The target is a fosfomycin resistance glutathione transferase from Pseudomonadota: MLKSLNHITITVSDLEKSLHFYIEILGMKLHAKWTNGAYLSVGGLWFCLSLGRPSPGTDYSHIAFSVETSDFSAAQKSLMAINIEMWKENSSEGDSIYFLDPDGYKLEIHVGTLQSRLDSLKNLPYSGLEIF

The starting binder is an antibody Fv: VH: QVQLVQSGAEVKKPGASVKVSCKASGYSFKYAAINWVRQATGQGLEWMGWMTQSNGKTGYAQKFQGRVTMTRNTSISTAYMELSSLRSEDTAVYYCARDTGYFARTRRATMNVWGQGTTVTVSS VL: QSVLTQPPSVSAAPGQKVTISCSGSSSNIGDYKVYWYQQLPGTAPKLLIYSNSQRQSGIPDRFSGSKSGTSATLGITGLQTGDEADYYCGTWDDSLSDSVVFGGGTKLTVL

The two are predicted to dock like this:
């Protein structure tokens, strides 16, 4: 049976630009790089870049990364300084910025946990909500 | 304090070439793109092309293909635009403008910092 | 003649609201993000709005942008005399060759 999320791989069209974005803007750590890819980490998660032709989706599917409350304002300023494109305004519990990576993949930075979300939903439930 | 500082005004005769420089400061020049845009007196903005500074890849507007060359010297954070075979119709103010470079190949035109402009006058 | 069409001029009194339209086609505004630039007399253009509706850092919230179909709109409320400028929309166009295209510009007069 599954233990955990082992890694995520995304396809990027320009490895150098995406490396700079994920390392310098998002603060990921570089572990390995080669002609067609790179291995990064963020908070223990193995995050892979694969050089190719990206085909980012148009639906709600996205990747969310955690930030601490104390870091949110600085992260927001860093993203706005590079004219990041946002794909959604935040309307959910916890501070979030919903933005696109260089190839148009949907990302989020979020302050909060599953538990903080569930606590919030007890007060303002979605239609048909069941909590287990 | 991101800045783009362009070279000074030029007066040229028809058939000559002009090379305008654009010196960048306050950001990582290598990871951005530079666009070149011109504006004749009393006219609108006209895009000439762009260069991604990391690898030197360019895209030129069709109107200028064959006459425009964009180059850079990353060691001094400077972009250049050279326009050859000048005509009186090329009299304009020439601007450089920065895009963050992350989206330069995704068909976006976020020109978030502009140089002060370089007046080029072509007269006989 | 511009690929993107803007009214040549608009005017309104201080404190009022104005909108500036930008009309294009499926090969530009229809498929690509719209940008708005302000050009004060004798100066370089300045980015106001990027990616249809996102304000550039330092731009007050009385400036807004939107896009619908093949048209885009810049809205300016609480007009001030310092807003007198030329305004340009811009976007990507793929109809002939990939290029950035601008509207012809709109002169705003604050009376």
């Amino acid at each position: 049976m599954l233990k955990s999320l082992n890694h995520i791989t995304i396809t990027v069209s320009d490895l150098e630009k995406s490396l700079h974005f994920y390392i310098e803007i998002l603060g990921m750590k570089l572990h390995a790089k080669w002609t067609n890819g790179a291995y990064l980490s963020v908070g223990g998660l193995w995050f892979c870049l694969s050089l190719g032709r990206p085909s980012p989706g148009t639906d709600y599917s996205h990747i969310a990364f955690s930030v601490e409350t104390s870091d949110f304002s600085a992260a927001q300023k860093s993203l706005m300084a590079i004219n990041i494109e946002m794909w959604k305004e935040n309307s959910s519990e916890g501070d979030s910025i919903y933005f696109l990576d260089p190839d148009g993949y949907k990302l989020e930075i979020h302050v909060g946990t599953l538990q903080s979300r569930l606590d919030s939903l007890k007060n303002l439930p979605y239609s048909g909500l069941e909590i287990f | 304090q991101v800045q783009l500082v362009q070279s000074g005004a030029e007066v040229k005769k028809p058939g000559a070439s002009v090379k305008v420089s654009c010196k960048a400061s306050g950001y990582s020049f290598k990871y951005a793109a530079i666009n070149w845009v011109r504006q004749a007196t009393g006219q609108g903005l006209e895009w000439m092309g762009w260069m991604t500074q990391s690898n030197g890849k360019t895209g030129y507007a069709q109107k200028f293909q064959g006459r425009v060359t964009m180059t850079r010297n990353t060691s001094i954070s400077t972009a250049y635009m050279e326009l050859s075979s000048l005509r009186s119709e090329d009299t304009a103010v020439y601007y450089c403008a920065r895009d963050t470079g992350y989206f330069a190949r995704t068909r976006r035109a976020t020109m978030n910092v502009w140089g002060q402009g370089t007046t080029v006058t072509v007269s006989s | 003649q511009s690929v993107l069409t803007q009214p040549p001029s608009v005017s309104a009194a201080p404190g009022q609201k104005v909108t500036i339209s930008c009309s294009g086609s499926s090969s530009n505004i229809g498929d690509y993000k719209v940008y708005w630039y302000q050009q004060l007399p004798g100066t370089a253009p300045k980015l106001l709005i990027y990616s249809n509706s996102q304000r550039q850092s330092g731009i007050p919230d009385r400036f807004s942008g939107s896009k619908s179909g093949t048209s885009a709109t810049l809205g300016i409320t609480g007009l001030q005399t310092g807003d007198e400028a030329d305004y340009y929309c811009g976007t990507w166009d793929d109809s002939l060759s990939d290029s950035v295209v601008f509207g012809g510009g709109t002169k705003l007069t604050v009376l």

Residues are numbered sequentially along each chain, not by an antibody scheme. Binder residues are marked heavy or light, and all others belong to the target. Every structure and outcome here is a computed prediction, not a measurement.

The site spans a helix bearing K17 and H20, a helix end and loop running from M80 to M86, and a patch around P102. Heavy Y31 in CDR-H1 rests against H20. In CDR-H3, the backbone of heavy G101 hydrogen bonds to K17, heavy Y102 lies against H20, F21 and I82, and heavy F103 covers D101 and P102. Heavy T100 meets I82, while heavy T110 and N112 meet N83. Light Y50, S51, Q54 and Q56 line the stretch from N83 to M86, and both heavy R108 and light K33 form salt bridges with E85.

Step 1 is heavy Y31H/R108T, under which the interface is predicted to become weaker. Histidine offers H20 a smaller, more polar ring, and threonine cannot replace the arginine's salt bridge to E85. The variant cannot be placed on the target with confidence, so its contacts are unknown, and either mutation could be responsible. The starting design remains the current lead.

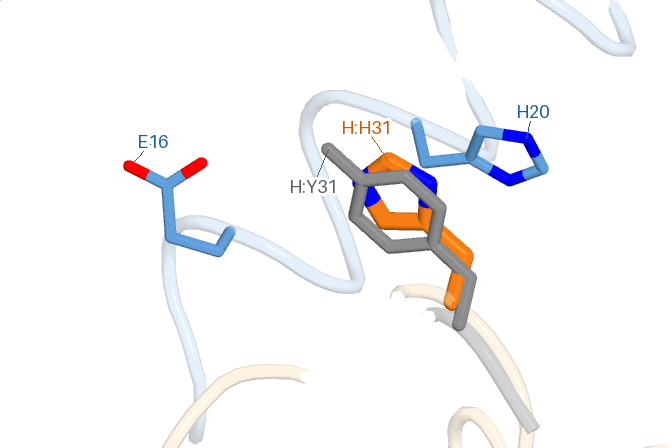
Heavy Y31H beside E16 and H20, with the old side chain in gray, the new one in orange and target residues in blue. Here and below, any dashes link polar atoms that lie close in one sampled model; the discussion ignores those that don't recur across predictions.

In step 2, heavy S54V/Y102T is computed to be detrimental to binding. Heavy S54 in CDR-H2 only grazes K17, whereas heavy Y102 hydrogen bonds to H20 and reaches the hydrophobic F21 and I82. Threonine may be too short to cover that surface, but the variant has no reliable pose and the two effects cannot be separated.

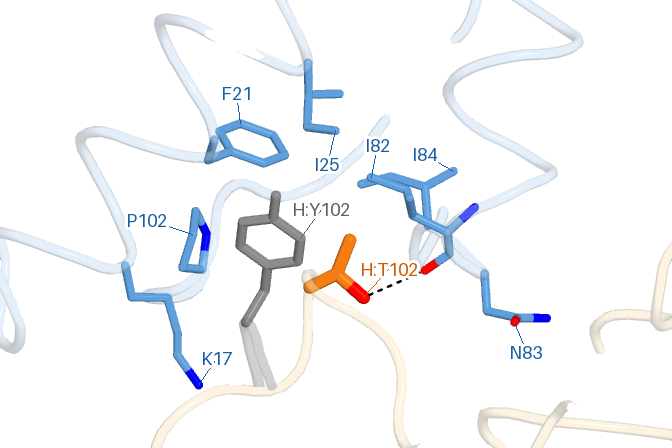
Heavy Y102T, with target residues including K17, F21, I25 and I82.

Step 3 gives the binder heavy A109G, and the complex is expected to be less stable. This CDR-H3 alanine has no steady contact with the target, and the variant's placement is uncertain, so contacts do not explain the result. Glycine allows more backbone conformations and might loosen the loop.

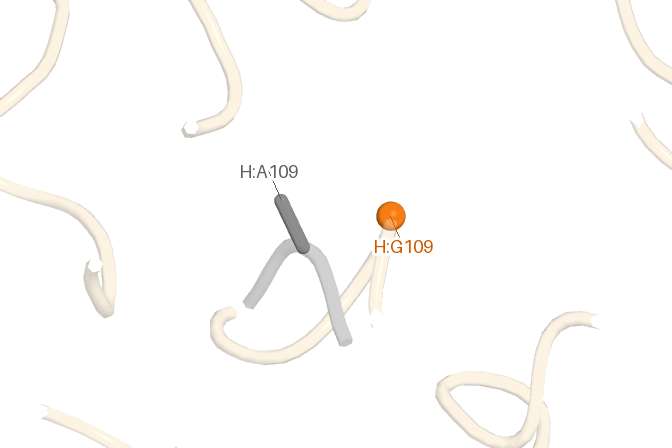
Heavy A109G, with no target residue near enough to be shown.

The heavy S28E variant of step 4 is predicted to bind worse. The serine, in CDR-H1, only brushes H20. Glutamate brings extra length and a negative charge to this edge of the interface, but without a dependable model of the complex it is unclear whether either is the cause.

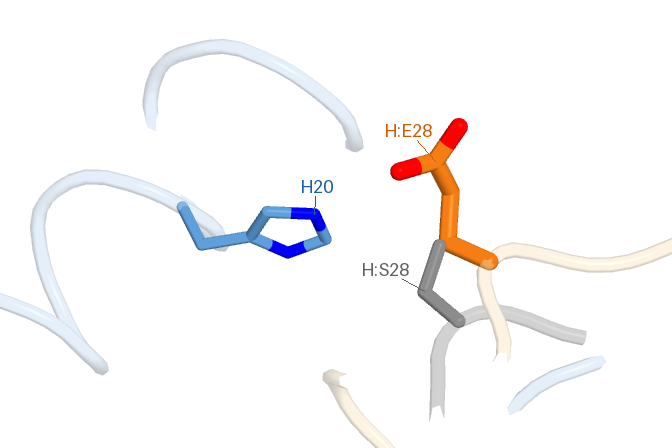
Heavy S28E near target H20.

Under heavy T106W, step 5, the modelled interface becomes much weaker. The threonine sits in CDR-H3, just within reach of P102. No trustworthy pose emerges for the tryptophan variant, and one possibility is that the loop cannot accommodate so large a ring. A slight contact need not mean there is room to fill.

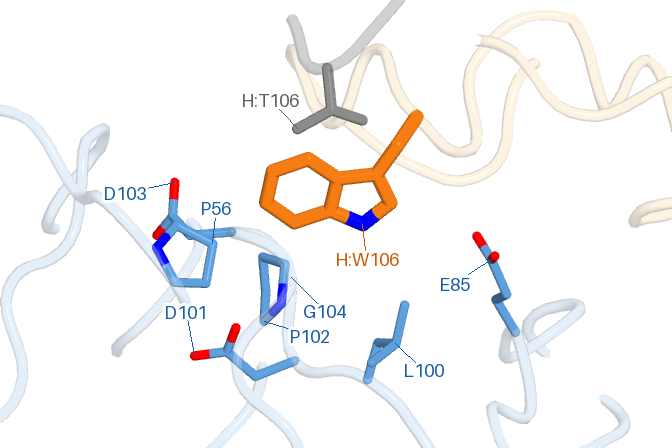
Heavy T106W laid onto the earlier design's pose, near P56, E85 and the stretch from L100 to G104.

Step 6, heavy Y31R, is predicted to be detrimental. It trades the ring lying against H20 for a flexible, positively charged chain, and the binding geometry is left unresolved. A flat, uncharged side chain may suit this face of the helix better. The starting design is still the current lead.

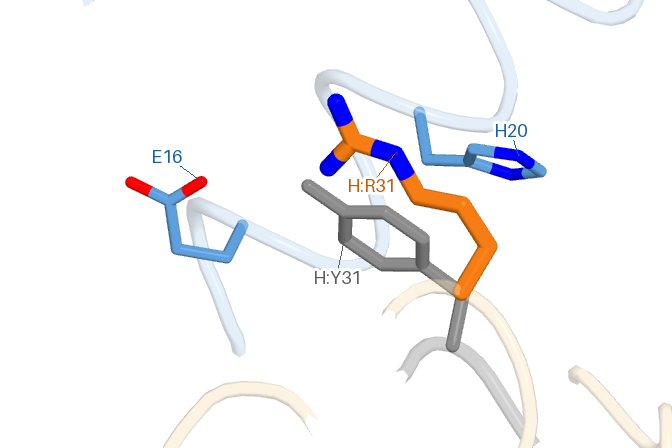
Heavy Y31R beside target E16 and H20.

With heavy Y31F/Y102L in step 7, the complex is expected to be more stable. Where heavy Y31 packed against H20, phenylalanine also reaches E16 and K17. Heavy L102 gives up the tyrosine's hydrogen bond to H20 and its contacts with F21 and I82, settling against K17 and H20. Elsewhere, heavy K30 gains a salt bridge to E16, and heavy R108 loses its bridge to E85.

Both mutations remove a hydroxyl and keep a hydrophobic side chain, which may let the loops sit more comfortably on the helix, although this step cannot divide the credit. The double mutant becomes the current lead.

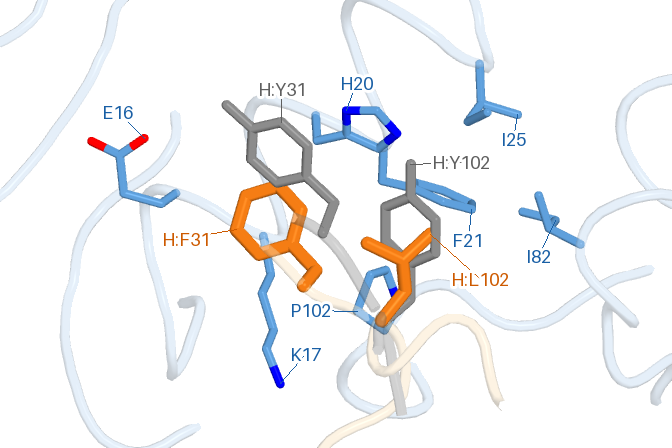
Heavy Y31F/Y102L, with target residues including E16, K17, H20, F21 and I82.

The light Y50M variant of step 8 is predicted to bind far worse than this lead. Although it is a framework residue, light Y50 lies against N83 and hydrogen bonds to the backbone of I84. Methionine has neither the ring nor the hydroxyl, and the variant finds no convincing position on the target. The tyrosine probably helps anchor the light chain on this loop.

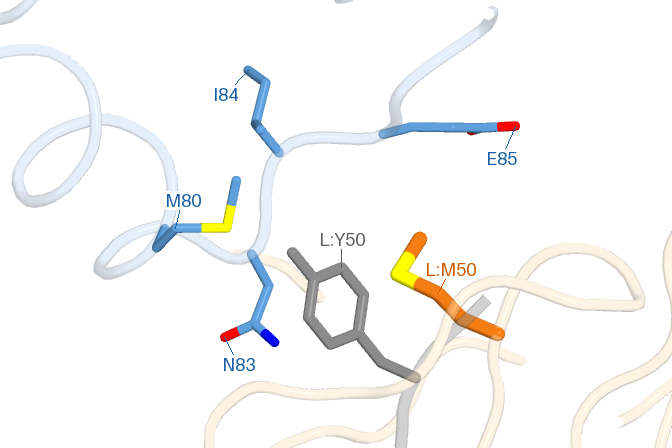
Light Y50M beside target M80, N83, I84 and E85.

Step 9 introduces heavy R105N, and the computed interface becomes stronger. In the current lead, this CDR-H3 arginine hydrogen bonds to the backbones of P54 and D103 and rests against D103. Asparagine makes no lasting target contact. Meanwhile, heavy L102 picks up I82 and heavy F103 lets go of D101.

Fixing a long, charged side chain in place costs flexibility and hydration, which its hydrogen bonds may not have repaid. Releasing it may also let the loop settle toward I82. Heavy R105N is carried forward with heavy Y31F/Y102L as the current lead.

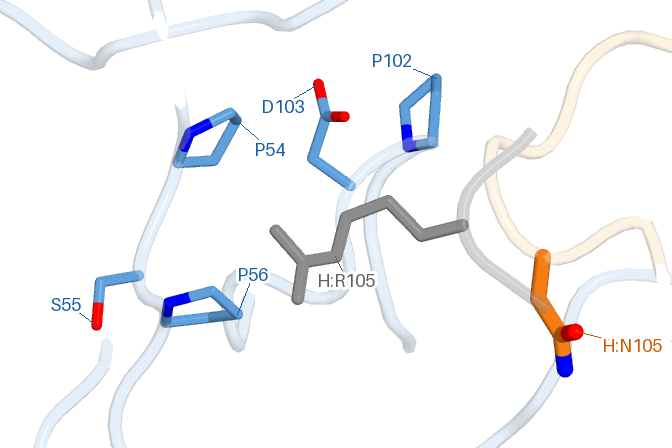
Heavy R105N near target P54, S55, P56, P102 and D103.

In step 10, light Q54V is predicted to be strongly detrimental. This CDR-L2 glutamine hydrogen bonds to the backbones of I84 and M86 and packs against E85 and M86. Valine retains only the packing with M86. Heavy F103 regains D101 and heavy R108 finds the backbone of N83, but these apparently cannot make up for a polar side chain long enough to reach the loop's main chain.

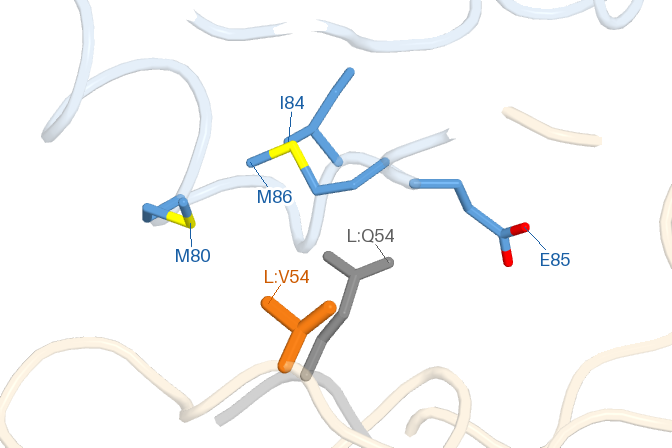
Light Q54V beside target M80, I84, E85 and M86.

If the binder acquires heavy T110F/light Q56L, as in step 11, the complex is expected to be much less stable. Both original residues engage N83, the threonine by packing and the glutamine by a hydrogen bond. Leucine cannot form that bond, and phenylalanine may crowd the site. The variant's pose is too uncertain to confirm either explanation.

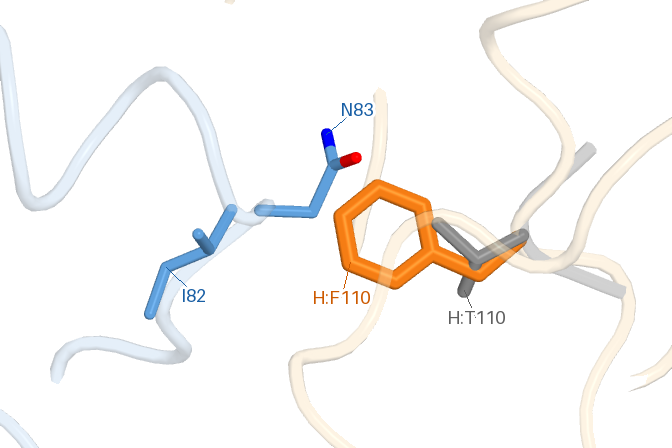
Heavy T110F laid onto the earlier design's pose, beside I82 and N83.

The heavy L102Y variant of step 12 is predicted to bind far worse. Leucine touches H20 and I82. The restored tyrosine keeps both, hydrogen bonds to H20 and extends to F21 and I25, while heavy F103 regains D101. These richer contacts do not explain the loss, though the larger ring or its partly buried hydroxyl might carry a cost. This single reversion does show that leucine is favored over tyrosine in the current lead.

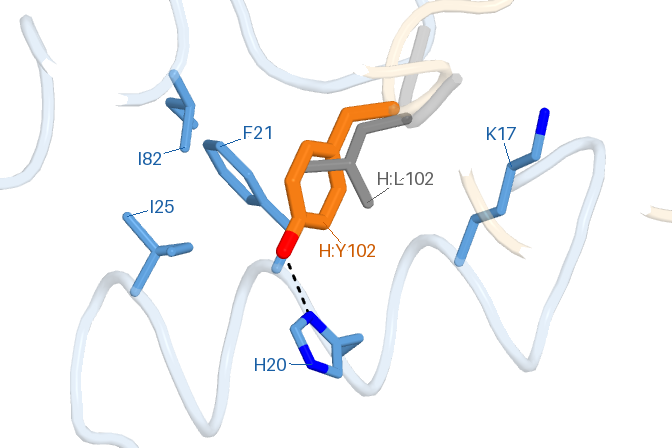
Heavy L102Y among target K17, H20, F21, I25 and I82.

Under heavy F31A in step 13, the modelled interface becomes much weaker. The phenyl ring spans E16, K17 and H20, a surface that a methyl group could hardly cover, and the variant has no well-defined placement. Together with the arginine result, this suggests that the position needs a broad, nonpolar face.

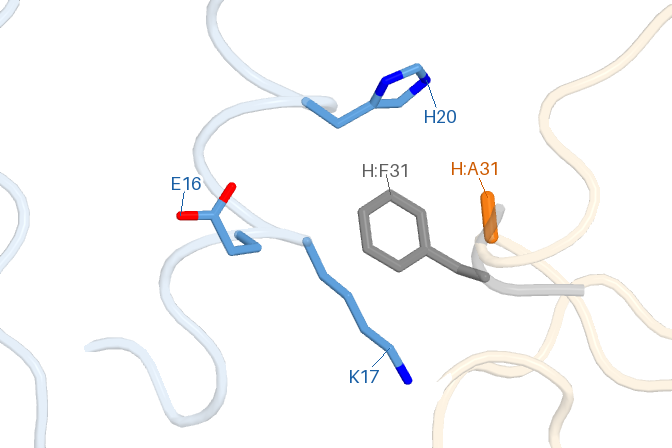
Heavy F31A laid onto the earlier design's pose, beside E16, K17 and H20.

Step 14, heavy F103V/light Q54Y, is computed to be detrimental. Heavy F103 lies against I82, I84 and P102, of which valine keeps only I84. Light Y54 packs against M80 and M86 but lacks the glutamine's hydrogen bonds to the target backbone.

The effects spread: heavy A104 loses its backbone hydrogen bond with P102, light K33 its salt bridge with E85, and light Y50 its bond to I84. New hydrogen bonds from heavy T100 to I82 and from heavy N105 to E85 appear not to compensate. Either mutation could drive this rearrangement.

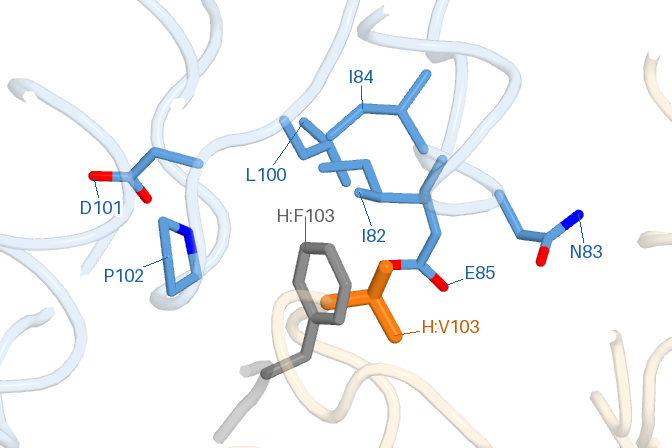
Heavy F103V, with target residues including I82, I84, L100 and P102.

With heavy L102Y/F103S in step 15, the complex is expected to be less stable. The tyrosine makes the same contacts as in step 12. Serine gives up the phenylalanine's hydrophobic packing and instead hydrogen bonds to K17 through its backbone, while heavy T100 bonds to the backbone of I82. The drop is milder than for heavy L102Y alone, a hint that the effects of these neighbors do not simply add up.

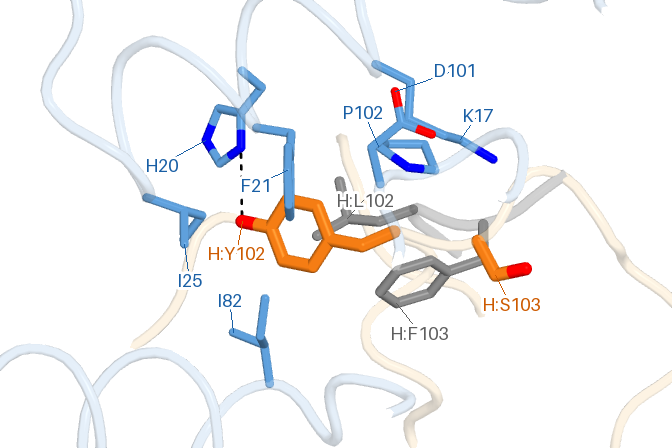
Heavy L102Y/F103S, with target residues including K17, H20, I82 and P102.

The heavy F103S/A109I variant of step 16 is predicted to bind worse. Serine only skims N83, E85 and P102, and isoleucine, like the alanine before it, has no steady target contact. Heavy A104 loses its bond to P102, light Y50 its packing on I84 and light Q54 its packing on E85, although heavy T100 and light S51 gain hydrogen bonds to I82 and E85, respectively. Loss of the ring is a plausible cause, but the isoleucine could also alter the loop's shape.

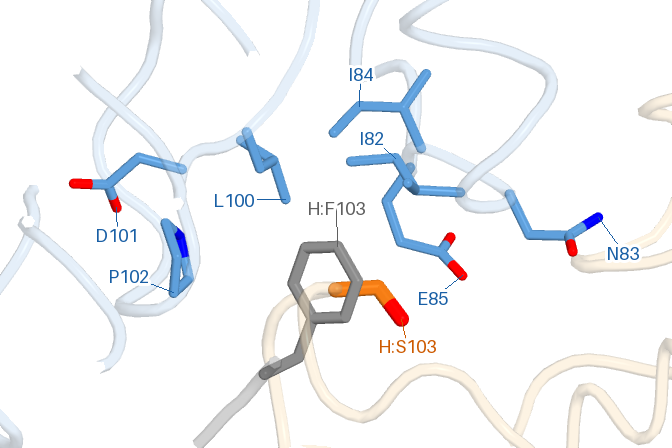
Heavy F103S near target I82 to E85 and L100 to P102.

The best design overall is the lead from step 9, heavy Y31F/Y102L/R105N, with the light chain unchanged. It is predicted to bind far better than the start, and its interface is modelled with moderate confidence.

Its sequence is: VH: QVQLVQSGAEVKKPGASVKVSCKASGYSFKFAAINWVRQATGQGLEWMGWMTQSNGKTGYAQKFQGRVTMTRNTSISTAYMELSSLRSEDTAVYYCARDTGLFANTRRATMNVWGQGTTVTVSS VL: QSVLTQPPSVSAAPGQKVTISCSGSSSNIGDYKVYWYQQLPGTAPKLLIYSNSQRQSGIPDRFSGSKSGTSATLGITGLQTGDEADYYCGTWDDSLSDSVVFGGGTKLTVL

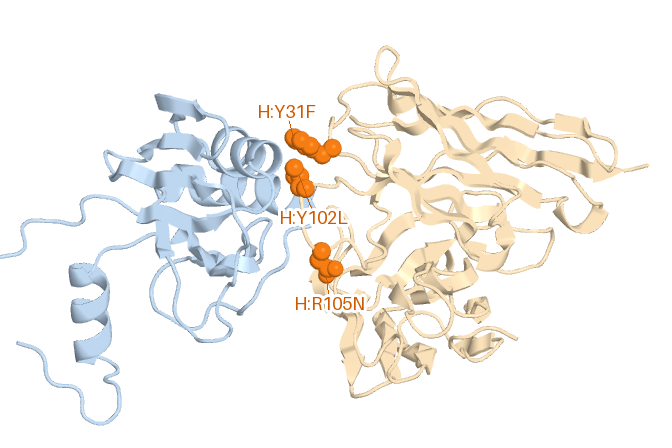
The final complex, with the target in pale blue, the binder in pale orange and the side chains of heavy Y31F/Y102L/R105N as orange spheres.

Against this target, the predictions favor hydrophobic packing from the heavy chain: phenylalanine at heavy 31 across E16, K17 and H20, and leucine at heavy 102 against H20 and I82. Phenylalanine also seems preferred at heavy 103, over I82, I84 and P102, though it was only replaced in double mutants. At heavy 105, a small, neutral asparagine is favored over an arginine that reaches the target.

Along the loop from N83 to M86, they favor hydrogen-bonding partners, most clearly light Y50 and light Q54 on the target backbone. The best design also keeps heavy T110, heavy N112 and light Q56 around N83, light K33 opposite E85, and the backbone bonds of heavy G101 and A104. The predictions argue against a tiny or positively charged residue at heavy 31, tyrosine at heavy 102, and nonpolar replacements at light 50 or 54. They also call for care where there is little direct contact, disfavoring glutamate at heavy 28, tryptophan at heavy 106 and glycine at heavy 109.